The site on this flavin reductase family protein, from the Terrabacteria group, posed a mixed chemical problem. Its strands placed greasy side chains and exposed backbone among acidic and basic residues, so a binder had to cover nonpolar surface without leaving charges or hydrogen-bonding groups stranded.

Target sequence: MPGGAVDTTREFRNAMGRFATGITVVSTQVDGKVHGMTANGFMSVSLSPRLVLVSIREEARIRGLLERSGTYGVSVLSRGHRLVSDHFAGRRGAPPPDGFVELEGVPVVADALTHLAARIVAIHPAGDHLLYLGEVLDFAERQGEPLIFHGGRYRELGAETDARVIWHELSNTWF

Starting antibody Fv: VH: EVQLVESGGGLVQPGGSLRLSCAASGYTSNKGIIHWVRQAPGKGLEWVARVTQDGGDTSYNQKFKGRFTLSVDNSKNTAYLQMNSLRAEDTAVYYCARGTLRWWGQGTLVTVSS VL: DIQMTQSPSSLSASVGDRVTITCRSSQSLSTWVIPNYLHWYQQKPGKAPKLLIYTFSNLKSGVPSRFSGSGSGTDFTLTISSLQPEDFATYFCSQDNILSSTFGQGTKVEIK

Backbone model:
């Protein structure tokens, strides 16, 4: 095969896939209907004020709905949520989640590890995506293990390999 | 679902101080945002300030220039509005509200009068 | 700061009438880059305000469909398509963003 431009998008995605992530469902409600999208383009941004960021492809259906509602929910999925992840990723035949609950009027997946409700406070065009900076209105968590995404595949969290990180000595490194 | 109850209102002399409380109950989150909004008799609504329930972030209406201070007691799910150097024009019903002003308490009356 | 001005200050109407209340902002309320959100509240005498419409036109769950919000830029409208006896109240618009919130002065709706 000739070198150079052949499938450089896939090469970039493969490189990014080395950075393991959790998986979220980004959700909102418009006209009484809940809309969701599976995403790993999520990050924590700030502790004071509490800010988060989601990266949404310009052509995604949820984009316009986020702008109408002004809010989004983030649900961090557990190891048992593979089918929920498939469903909101658009995989045919994947069943929907058992349900949503509301946090500050924002829908979140009922049995997710983390519920987070955000109000959009800035929208930034970024190439073929839009970045939605959200002010956290509220959040909650429960015990459980996360669903992991790595190398384009679902993974499980492995065994702990270190006793702990002493985060106060490294506070400028960790969120 | 979330319930907010204000307390601590009453009659106070000009120049005096008063501390209002906003206790939250219902679906439990001590991480949400609490606002104070006031309404003078026969007048409209005026946003005063907001704080995260755990005290990590505050924002004030500049009009109150340090006379009003927010604090929280996370263990009691309660936010406080400390009001100092009170004036007659501070006479109002003071409401607390949550999130993007979606949930409101019933208000507590503050009367500043000689 | 964004000023919110409502019109009229009060009105009288009969049950079944279409009622229109306007709200004007001192600056355009952009939903792009740094969003400013417009909301409508109802307040009955002696009660706290209740949210009716959030983010320009979204009806809060449980609010009757006779209420609607419209407008863009600096001019916004709350419409009650067929006034009911329980709609006697004062109505407020508001705007908010990450920095602050401001309210219109209110419109009192009286039933004849």
């Amino acid at each position: 095969m000739p070198g150079g431009a052949v499938d450089t998008t896939r090469e970039f995605r493969n490189a990014m896939g080395r950075f393991a992530t959790g998986i979220t469902v980004v959700s909102t409600q418009v006209d009484g209907k809940v809309h969701g999208m599976t995403a790993n383009g999520f990050m924590s941004v700030s502790l004071s004020p509490r800010l988060v960021l989601v990266s949404i492809r310009e052509e995604a259906r949820i984009r316009g709905l986020l702008e109408r509602s002004g809010t989004y929910g983030v649900s961090v999925l557990s190891r048992g949520h593979r089918l929920v992840s498939d469903h909101f990723a658009g995989r045919r035949g994947a069943p929907p989640p058992d349900g949503f609950v509301e946090l500050e009027g924002v829908p979140v997946v009922a049995d997710a590890l983390t519920h987070l409700a955000a109000r959009i406070v800035a929208i930034h065009p970024a190439g073929d995506h839009l970045l939605y900076l959200g002010e956290v209105l509220d959040f909650a968590e429960r015990q459980g293990e996360p669903l992991i995404f790595h190398g384009g595949r679902y993974r499980e969290l492995g065994a702990e390999t270190d006793a702990r990180v002493i985060w106060h000595e490294l506070s400028n490194t960790w969120f | 679902e979330v319930q907010l109850v204000e307390s601590g209102g009453g009659l106070v002399q000009p120049g005096g101080s008063l501390r209002l409380s906003c206790a939250a109950s219902g679906y439990t989150s001590n991480k949400g945002i609490i606002h104070w909004v006031r309404q003078a008799p026969g007048k409209g609504l005026e946003w005063v300030a907001r704080v995260t329930q755990d005290g990590g972030d505050t924002s004030y209406n500049q009009k109150f220039k340090g006379r009003f201070t927010l604090s929280v007691d996370n263990s009691k799910n309660t936010a406080y509005l400390q009001m100092n150097s009170l004036r007659a024009e501070d006479t109002a019903v003071y409401y607390c509200a949550r999130g993007t002003l979606r949930w409101w308490g019933q208000g507590t009356l503050v009367t500043v009068s000689s | 700061d964004i000023q919110m001005t409502q019109s009229p200050s009060s009105l009288s109407a009969s049950v079944g009438d279409r009622v229109t209340i306007t709200c004007r902002s001192s600056q355009s309320l952009s939903t792009w880059v740094i969003p400013n959100y417009l909301h409508w509240y109802q307040q009955k005498p002696g009660k706290a305000p209740k949210l009716l419409i959030y983010t320009f036109s979204n009806l809060k769950s449980g609010v009757p469909s006779r209420f609607s919000g419209s407008g863009s830029g600096t001019d916004f409208t709350l419409t009650i398509s067929s006034l009911q006896p329980e709609d006697f109240a004062t109505y407020f618009c508001s705007q908010d963003n990450i920095l602050s919130s401001t309210f219109g002065q209110g419109t009192k709706v009286e039933i004849k």

Binder residues are marked HC (heavy chain) or LC (light chain) and numbered sequentially along each chain; unmarked residues belong to the target. All structures and binding effects here were computed, not measured. Each variant was compared with the template, the best design up to that point.

In our computational screen, HC Gly32 to Thr with LC Trp32 to Ala was predicted to weaken binding greatly. The glycine in CDR-H1 had grazed target Leu137 and Asp138, while the tryptophan in CDR-L1 had lain against Glu67, Ile123, Pro125 and Leu130. Threonine may have crowded a close approach, but the variant had no reliable pose to confirm this.

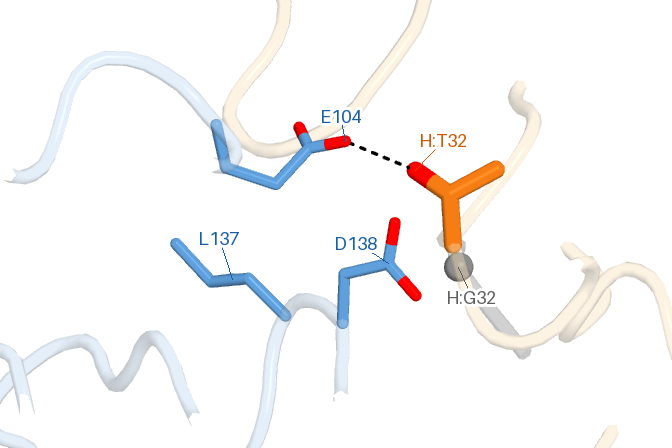
HC Gly32 to Thr near target Glu104, Leu137 and Asp138, with the old side chain gray, the new one orange and target residues blue. Each close-up shows one of several predicted models, with close polar atoms joined by dashes; the discussion ignores those that don't recur across predictions.

When HC Lys31 to His, HC Thr100 to Glu and LC Tyr37 to Thr went into the binder, predicted affinity fell. The lysine had contacted target Arg50 and Phe139, the threonine Arg119 and Leu137, and the tyrosine Gly70, Arg119 and the Ile120 backbone. No dependable pose emerged, although a carboxylate beside Leu137 could have been costly to bury.

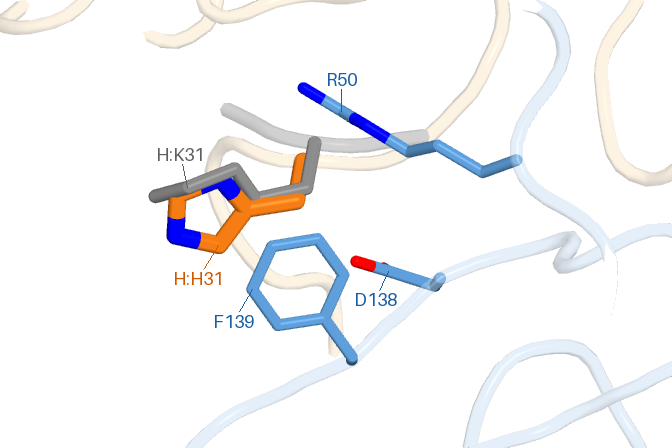
HC Lys31 to His near target Arg50, Asp138 and Phe139.

We evaluated HC Arg102 to Ser, LC Tyr37 to Phe and LC Asn97 to Ser, and this variant was expected to bind more weakly than the template. Phenylalanine lacked the hydroxyl with which tyrosine could bond to the target Ile120 backbone. The arginine had only brushed Glu104 and Gly105, and the asparagine had made a backbone hydrogen bond with Arg119. With the pose uncertain, the cause stayed open.

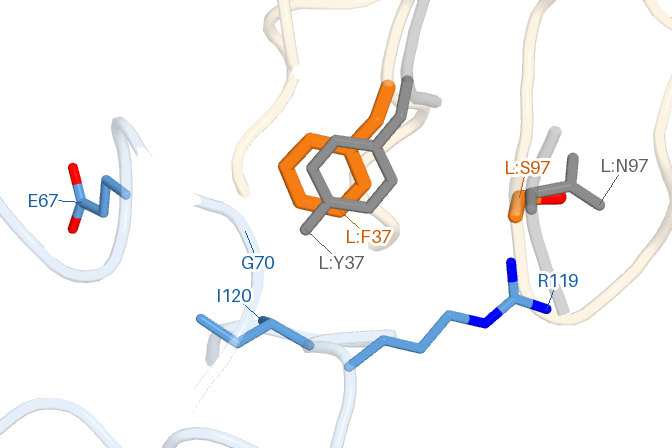
LC Tyr37 to Phe and LC Asn97 to Ser near target Gly70, Arg119 and Ile120.

The screen predicted stronger binding for HC Asp57 to Glu, HC Thr100 to Ile and LC Ile98 to Phe. In CDR-L3, isoleucine had rested on target Val121, whereas phenylalanine also reached Pro49, Leu51 and Glu135. HC Glu57 stayed against Pro49, and HC Ile100 offered Arg119 and Leu137 a wholly nonpolar side chain. Fuller hydrophobic coverage was a plausible explanation, though no substitution was isolated. All three entered the template.

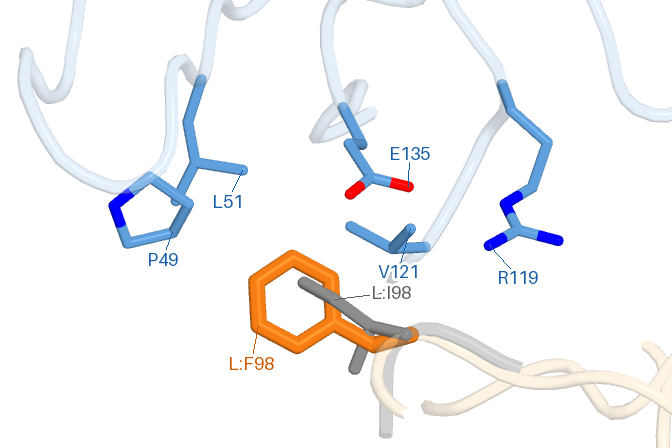
LC Ile98 to Phe near target Pro49, Leu51, Val121 and Glu135.

With HC Thr28 to Pro, HC Arg102 to Ile and LC Pro35 to Ala, modelled affinity dropped sharply. The threonine had skimmed target Asp138, the arginine had leaned on Gly105, and the proline had covered Val121, Ala122 and Ile123. Alanine offered that strand less surface, and a new proline could have distorted CDR-H1, but no trustworthy pose was available to check either idea.

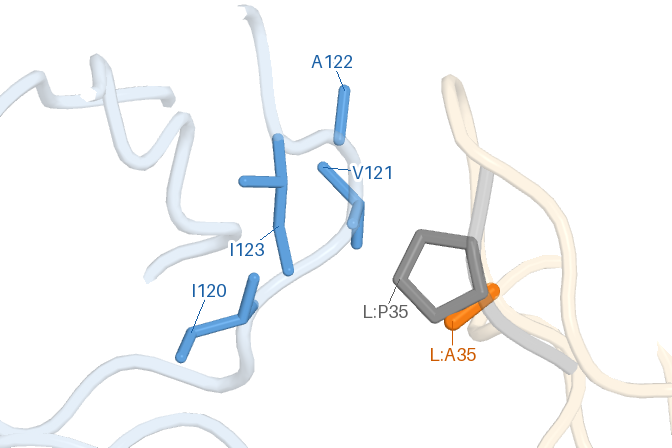
LC Pro35 to Ala, overlaid on the template's pose, beside target Ile120 through Ile123.

HC Gly55 to Ser with LC Pro35 to Val gave a binder predicted to hold about as tightly as the template. The serine, like the glycine, made no lasting contact. Valine kept proline's packing and, having a backbone NH that proline lacks, added a main-chain hydrogen bond with target Val121. Other contacts shifted, including the loss of the HC Gly32 backbone bond to Asp138, which may have offset the gain. The template was retained.

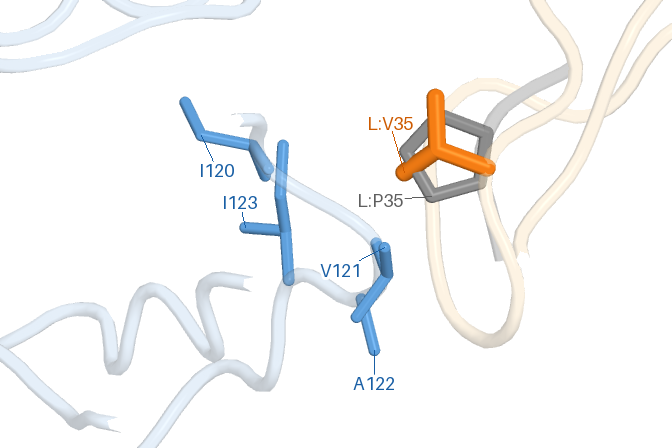
LC Pro35 to Val beside target Ile120 through Ile123.

In the screen, HC Arg102 to Pro, LC Val33 to Thr and LC Tyr37 to Asn were predicted to weaken binding substantially. The valine had paired backbone to backbone with target Ile123, a bond threonine could in principle keep. Proline may instead have strained CDR-H3 near Gly105, and the tyrosine's contacts were also at stake. The pose was too uncertain to separate these effects.

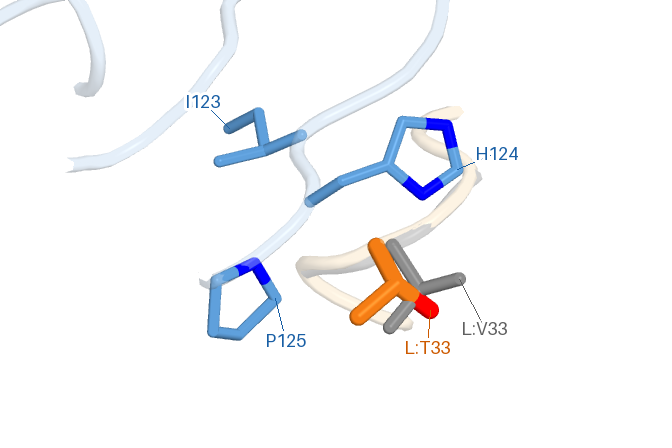
LC Val33 to Thr near target Ile123, His124 and Pro125.

Putting HC Arg98 to Lys and LC Asp96 to Leu into the binder lowered computed affinity steeply. The arginine had formed salt bridges with target Glu104 and Asp138, and the aspartate with Arg119. Lysine kept the charge but not the broad guanidinium suited to spanning carboxylates, while leucine could not pair with a charge at all. Disrupted ion pairing was a likely cause, though no pose could be trusted.

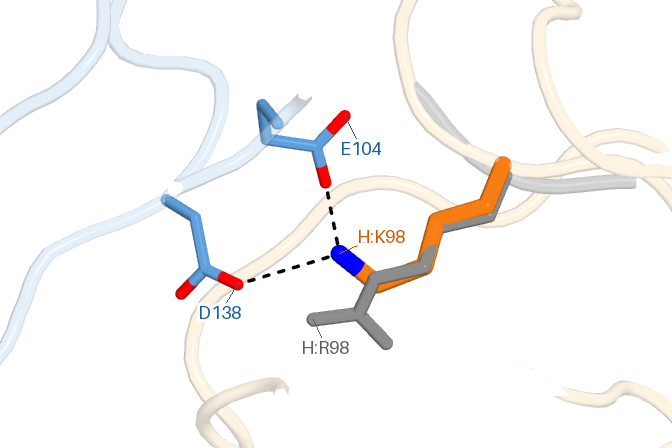
HC Arg98 to Lys near target Glu104 and Asp138.

We evaluated HC Lys31 to Tyr with HC Trp103 to Phe, which was expected to bind far more weakly than the template. The lysine had packed against target Phe139 and bonded to Asp138 through its backbone, and the tryptophan had rested on Glu104. The complex was not confidently placed. Possibly a rigid ring fitted poorly in place of lysine, or the smaller aromatic gave CDR-H3 less support.

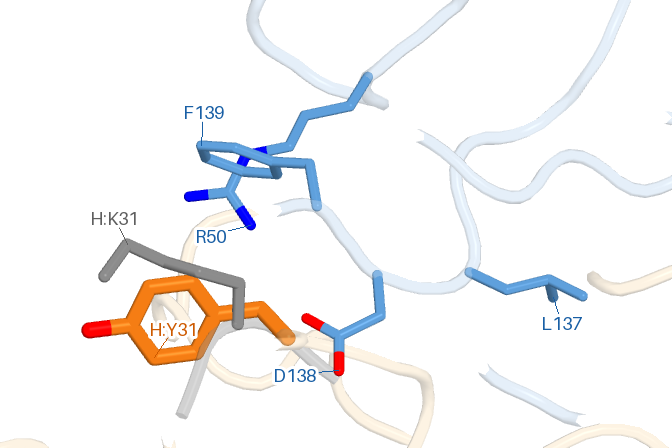
HC Lys31 to Tyr, overlaid on the template's pose, near target Arg50, Asp138 and Phe139.

Our calculations predicted much weaker binding for HC Arg50 to Tyr, LC Thr31 to Phe and LC Asn58 to Ser. The arginine in CDR-H2 had paired with target Glu135, despite lying near the like-charged Arg119. The asparagine had bonded to the Arg68 backbone, and the threonine had just reached Ile123. No firm pose resulted, but tyrosine could not replace the salt bridge, and serine may have been too short for the hydrogen bond.

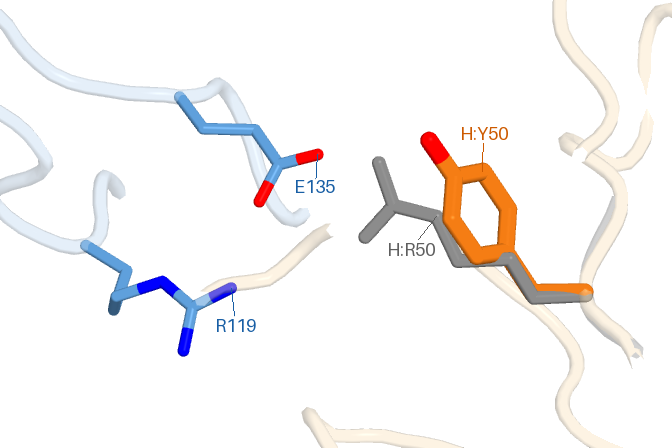
HC Arg50 to Tyr, overlaid on the template's pose, near target Arg119 and Glu135.

When the binder carried HC Gly55 to Asp, LC Thr31 to Leu and LC Tyr37 to Leu, predicted affinity fell a long way. Leucine could not reproduce the tyrosine's polar contact with target Ile120, while the other two positions had contributed little or no contact. Lacking a credible pose, the contacts did not explain so large a drop.

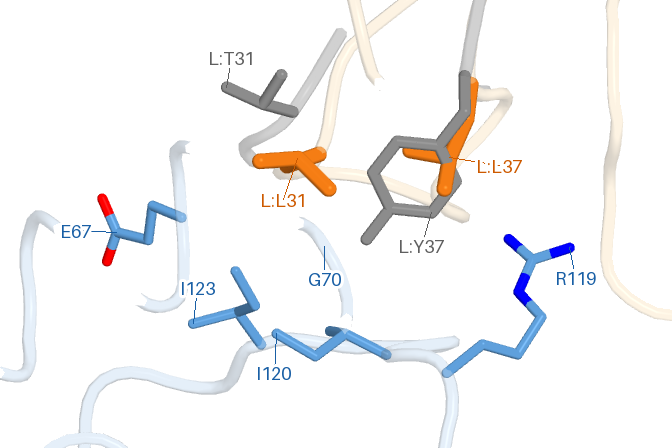
LC Tyr37 to Leu and LC Thr31 to Leu near target Gly70, Arg119, Ile120 and Ile123.

A variant with HC Lys31 to Val, HC Glu57 to Trp and LC Trp32 to Phe was modelled as binding far less strongly than the template. The originals had met target Phe139, Pro49 and the patch around Ile123, respectively. A bulky indole beside Pro49 or a branched side chain beside Phe139 may have fitted badly, but the pose was unresolved.

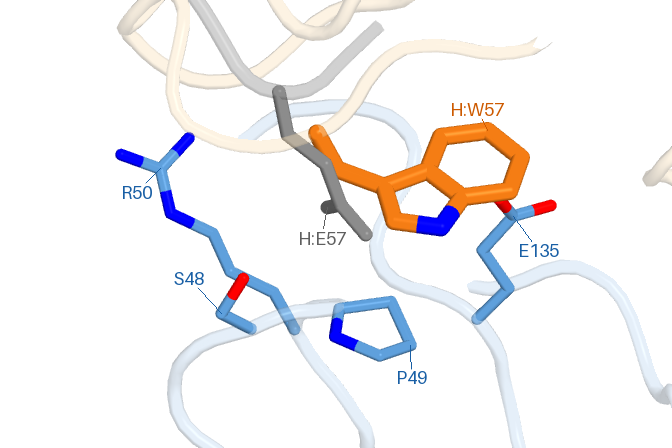
HC Glu57 to Trp, overlaid on the template's pose, near target Ser48, Pro49 and Arg50.

In our screen, HC Asp54 to Lys, LC Thr31 to Ser and LC Phe98 to Met were predicted to weaken binding severely. The aspartate had formed a salt bridge with target Arg50, so lysine probably turned attraction into repulsion. Methionine also gave up the flat ring that had covered Pro49, Leu51 and Val121, while the threonine had been peripheral. No reliable pose apportioned the loss.

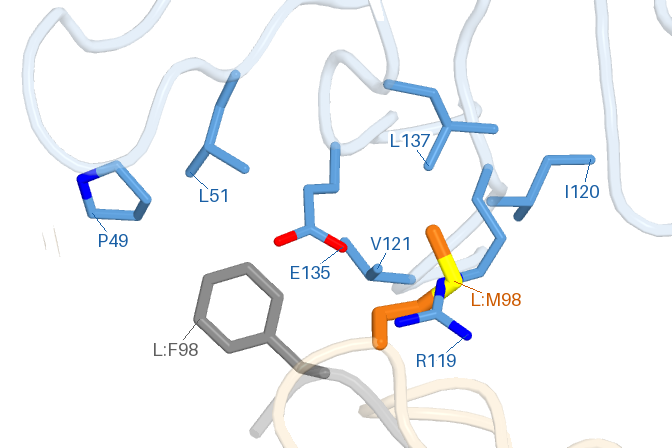
LC Phe98 to Met, overlaid on the template's pose, near target Pro49, Leu51, Val121 and Glu135.

With LC Pro35 to Val, LC Tyr37 to Ser and LC Asn97 to Tyr in the binder, predicted affinity rose. Valine again bonded to the target Val121 backbone, and now packed along Ile120 through Ile123. The serine and new tyrosine touched Arg119 only lightly, giving up their predecessors' hydrogen bonds, and HC Arg50 no longer sat close to Arg119. Valine had brought no net gain in its earlier pairing, so the combination may have let CDR-L1 settle better while easing repulsion. All three were carried forward.

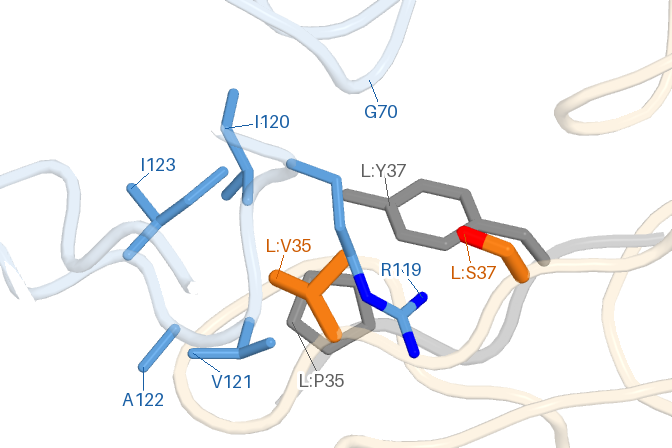
LC Pro35 to Val and LC Tyr37 to Ser near target Gly70 and Arg119 through Ile123.

We evaluated HC Gly55 to Ser with LC Trp32 to Gly, and this binder was expected to bind more strongly than the template. Glycine abandoned the tryptophan's packing on target Ile123 and Pro125, and serine merely brushed Arg50. However, LC Val33 gained packing on His124 and HC Glu57 gained a hydrogen bond to Ser48, while the HC Gly32 bond to Asp138 was lost. The benefit therefore seemed indirect, perhaps from the loops reseating. Both substitutions joined the template.

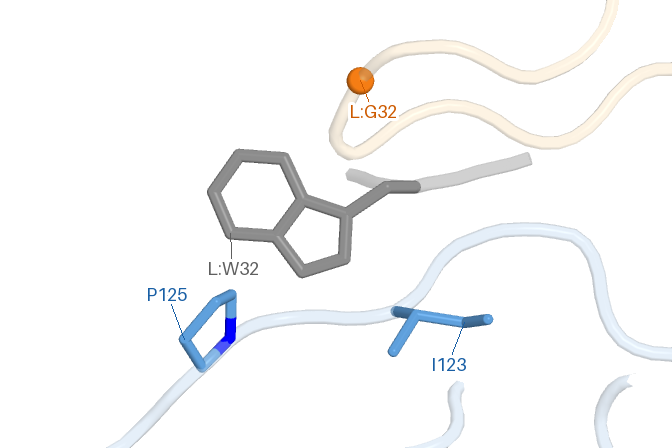
LC Trp32 to Gly near target Ile123 and Pro125.

The screen predicted a large loss of binding for HC Arg50 to Phe, HC Arg98 to His and LC Ile34 to Val. The isoleucine had scarcely contacted target Val121, but the arginines had paired with Glu135, Glu104 and Asp138. Phenylalanine is uncharged and histidine is short and mostly neutral, so those acids probably lost their partners. No dependable pose was obtained.

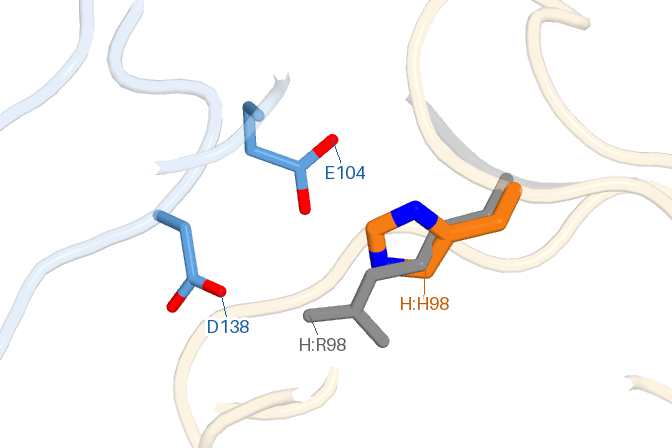
HC Arg98 to His, overlaid on the template's pose, near target Glu104 and Asp138.

The best design overall carried HC Ser55, Glu57 and Ile100 with LC Gly32, Val35, Ser37, Tyr97 and Phe98. Its interface was confidently modelled, and it was predicted to bind far better than the starting Fv.

Final sequence: VH: EVQLVESGGGLVQPGGSLRLSCAASGYTSNKGIIHWVRQAPGKGLEWVARVTQDSGETSYNQKFKGRFTLSVDNSKNTAYLQMNSLRAEDTAVYYCARGILRWWGQGTLVTVSS VL: DIQMTQSPSSLSASVGDRVTITCRSSQSLSTGVIVNSLHWYQQKPGKAPKLLIYTFSNLKSGVPSRFSGSGSGTDFTLTISSLQPEDFATYFCSQDYFLSSTFGQGTKVEIK

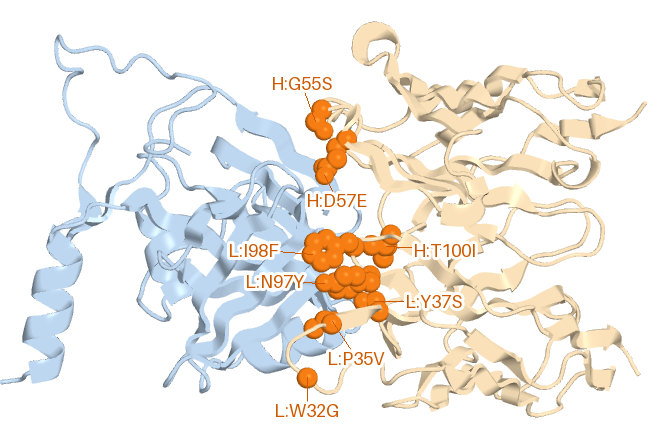
The final complex, with the target pale blue, the binder pale orange and side chains that differ from the start as orange spheres.

The predictions favored a binder that matched this target's charges: HC Arg98 against Glu104 and Asp138, HC Arg50 against Glu135, HC Asp54 against Arg50, and LC Asp96 against Arg119. They also favored nonpolar cover, with LC Phe98 over Pro49, Leu51 and Val121, HC Ile100 on Leu137, and LC Val33 and Val35 pairing with the Ile123 and Val121 backbones. Polar side chains completed the interface, with HC Ser29 bonding to Asp138, HC Glu57 to Ser48, LC Ser37 to Arg119, and LC Thr55 and Asn58 to the Ser69 and Arg68 backbones.

Large aromatics at LC positions 32 and 37 were dispensable, though only glycine and serine, respectively, succeeded as replacements. The predictions argued against disturbing the salt bridges, adding prolines to the HC loops, or replacing HC Lys31 or Arg102. Since every variant combined substitutions, these preferences remained inferences about individual positions.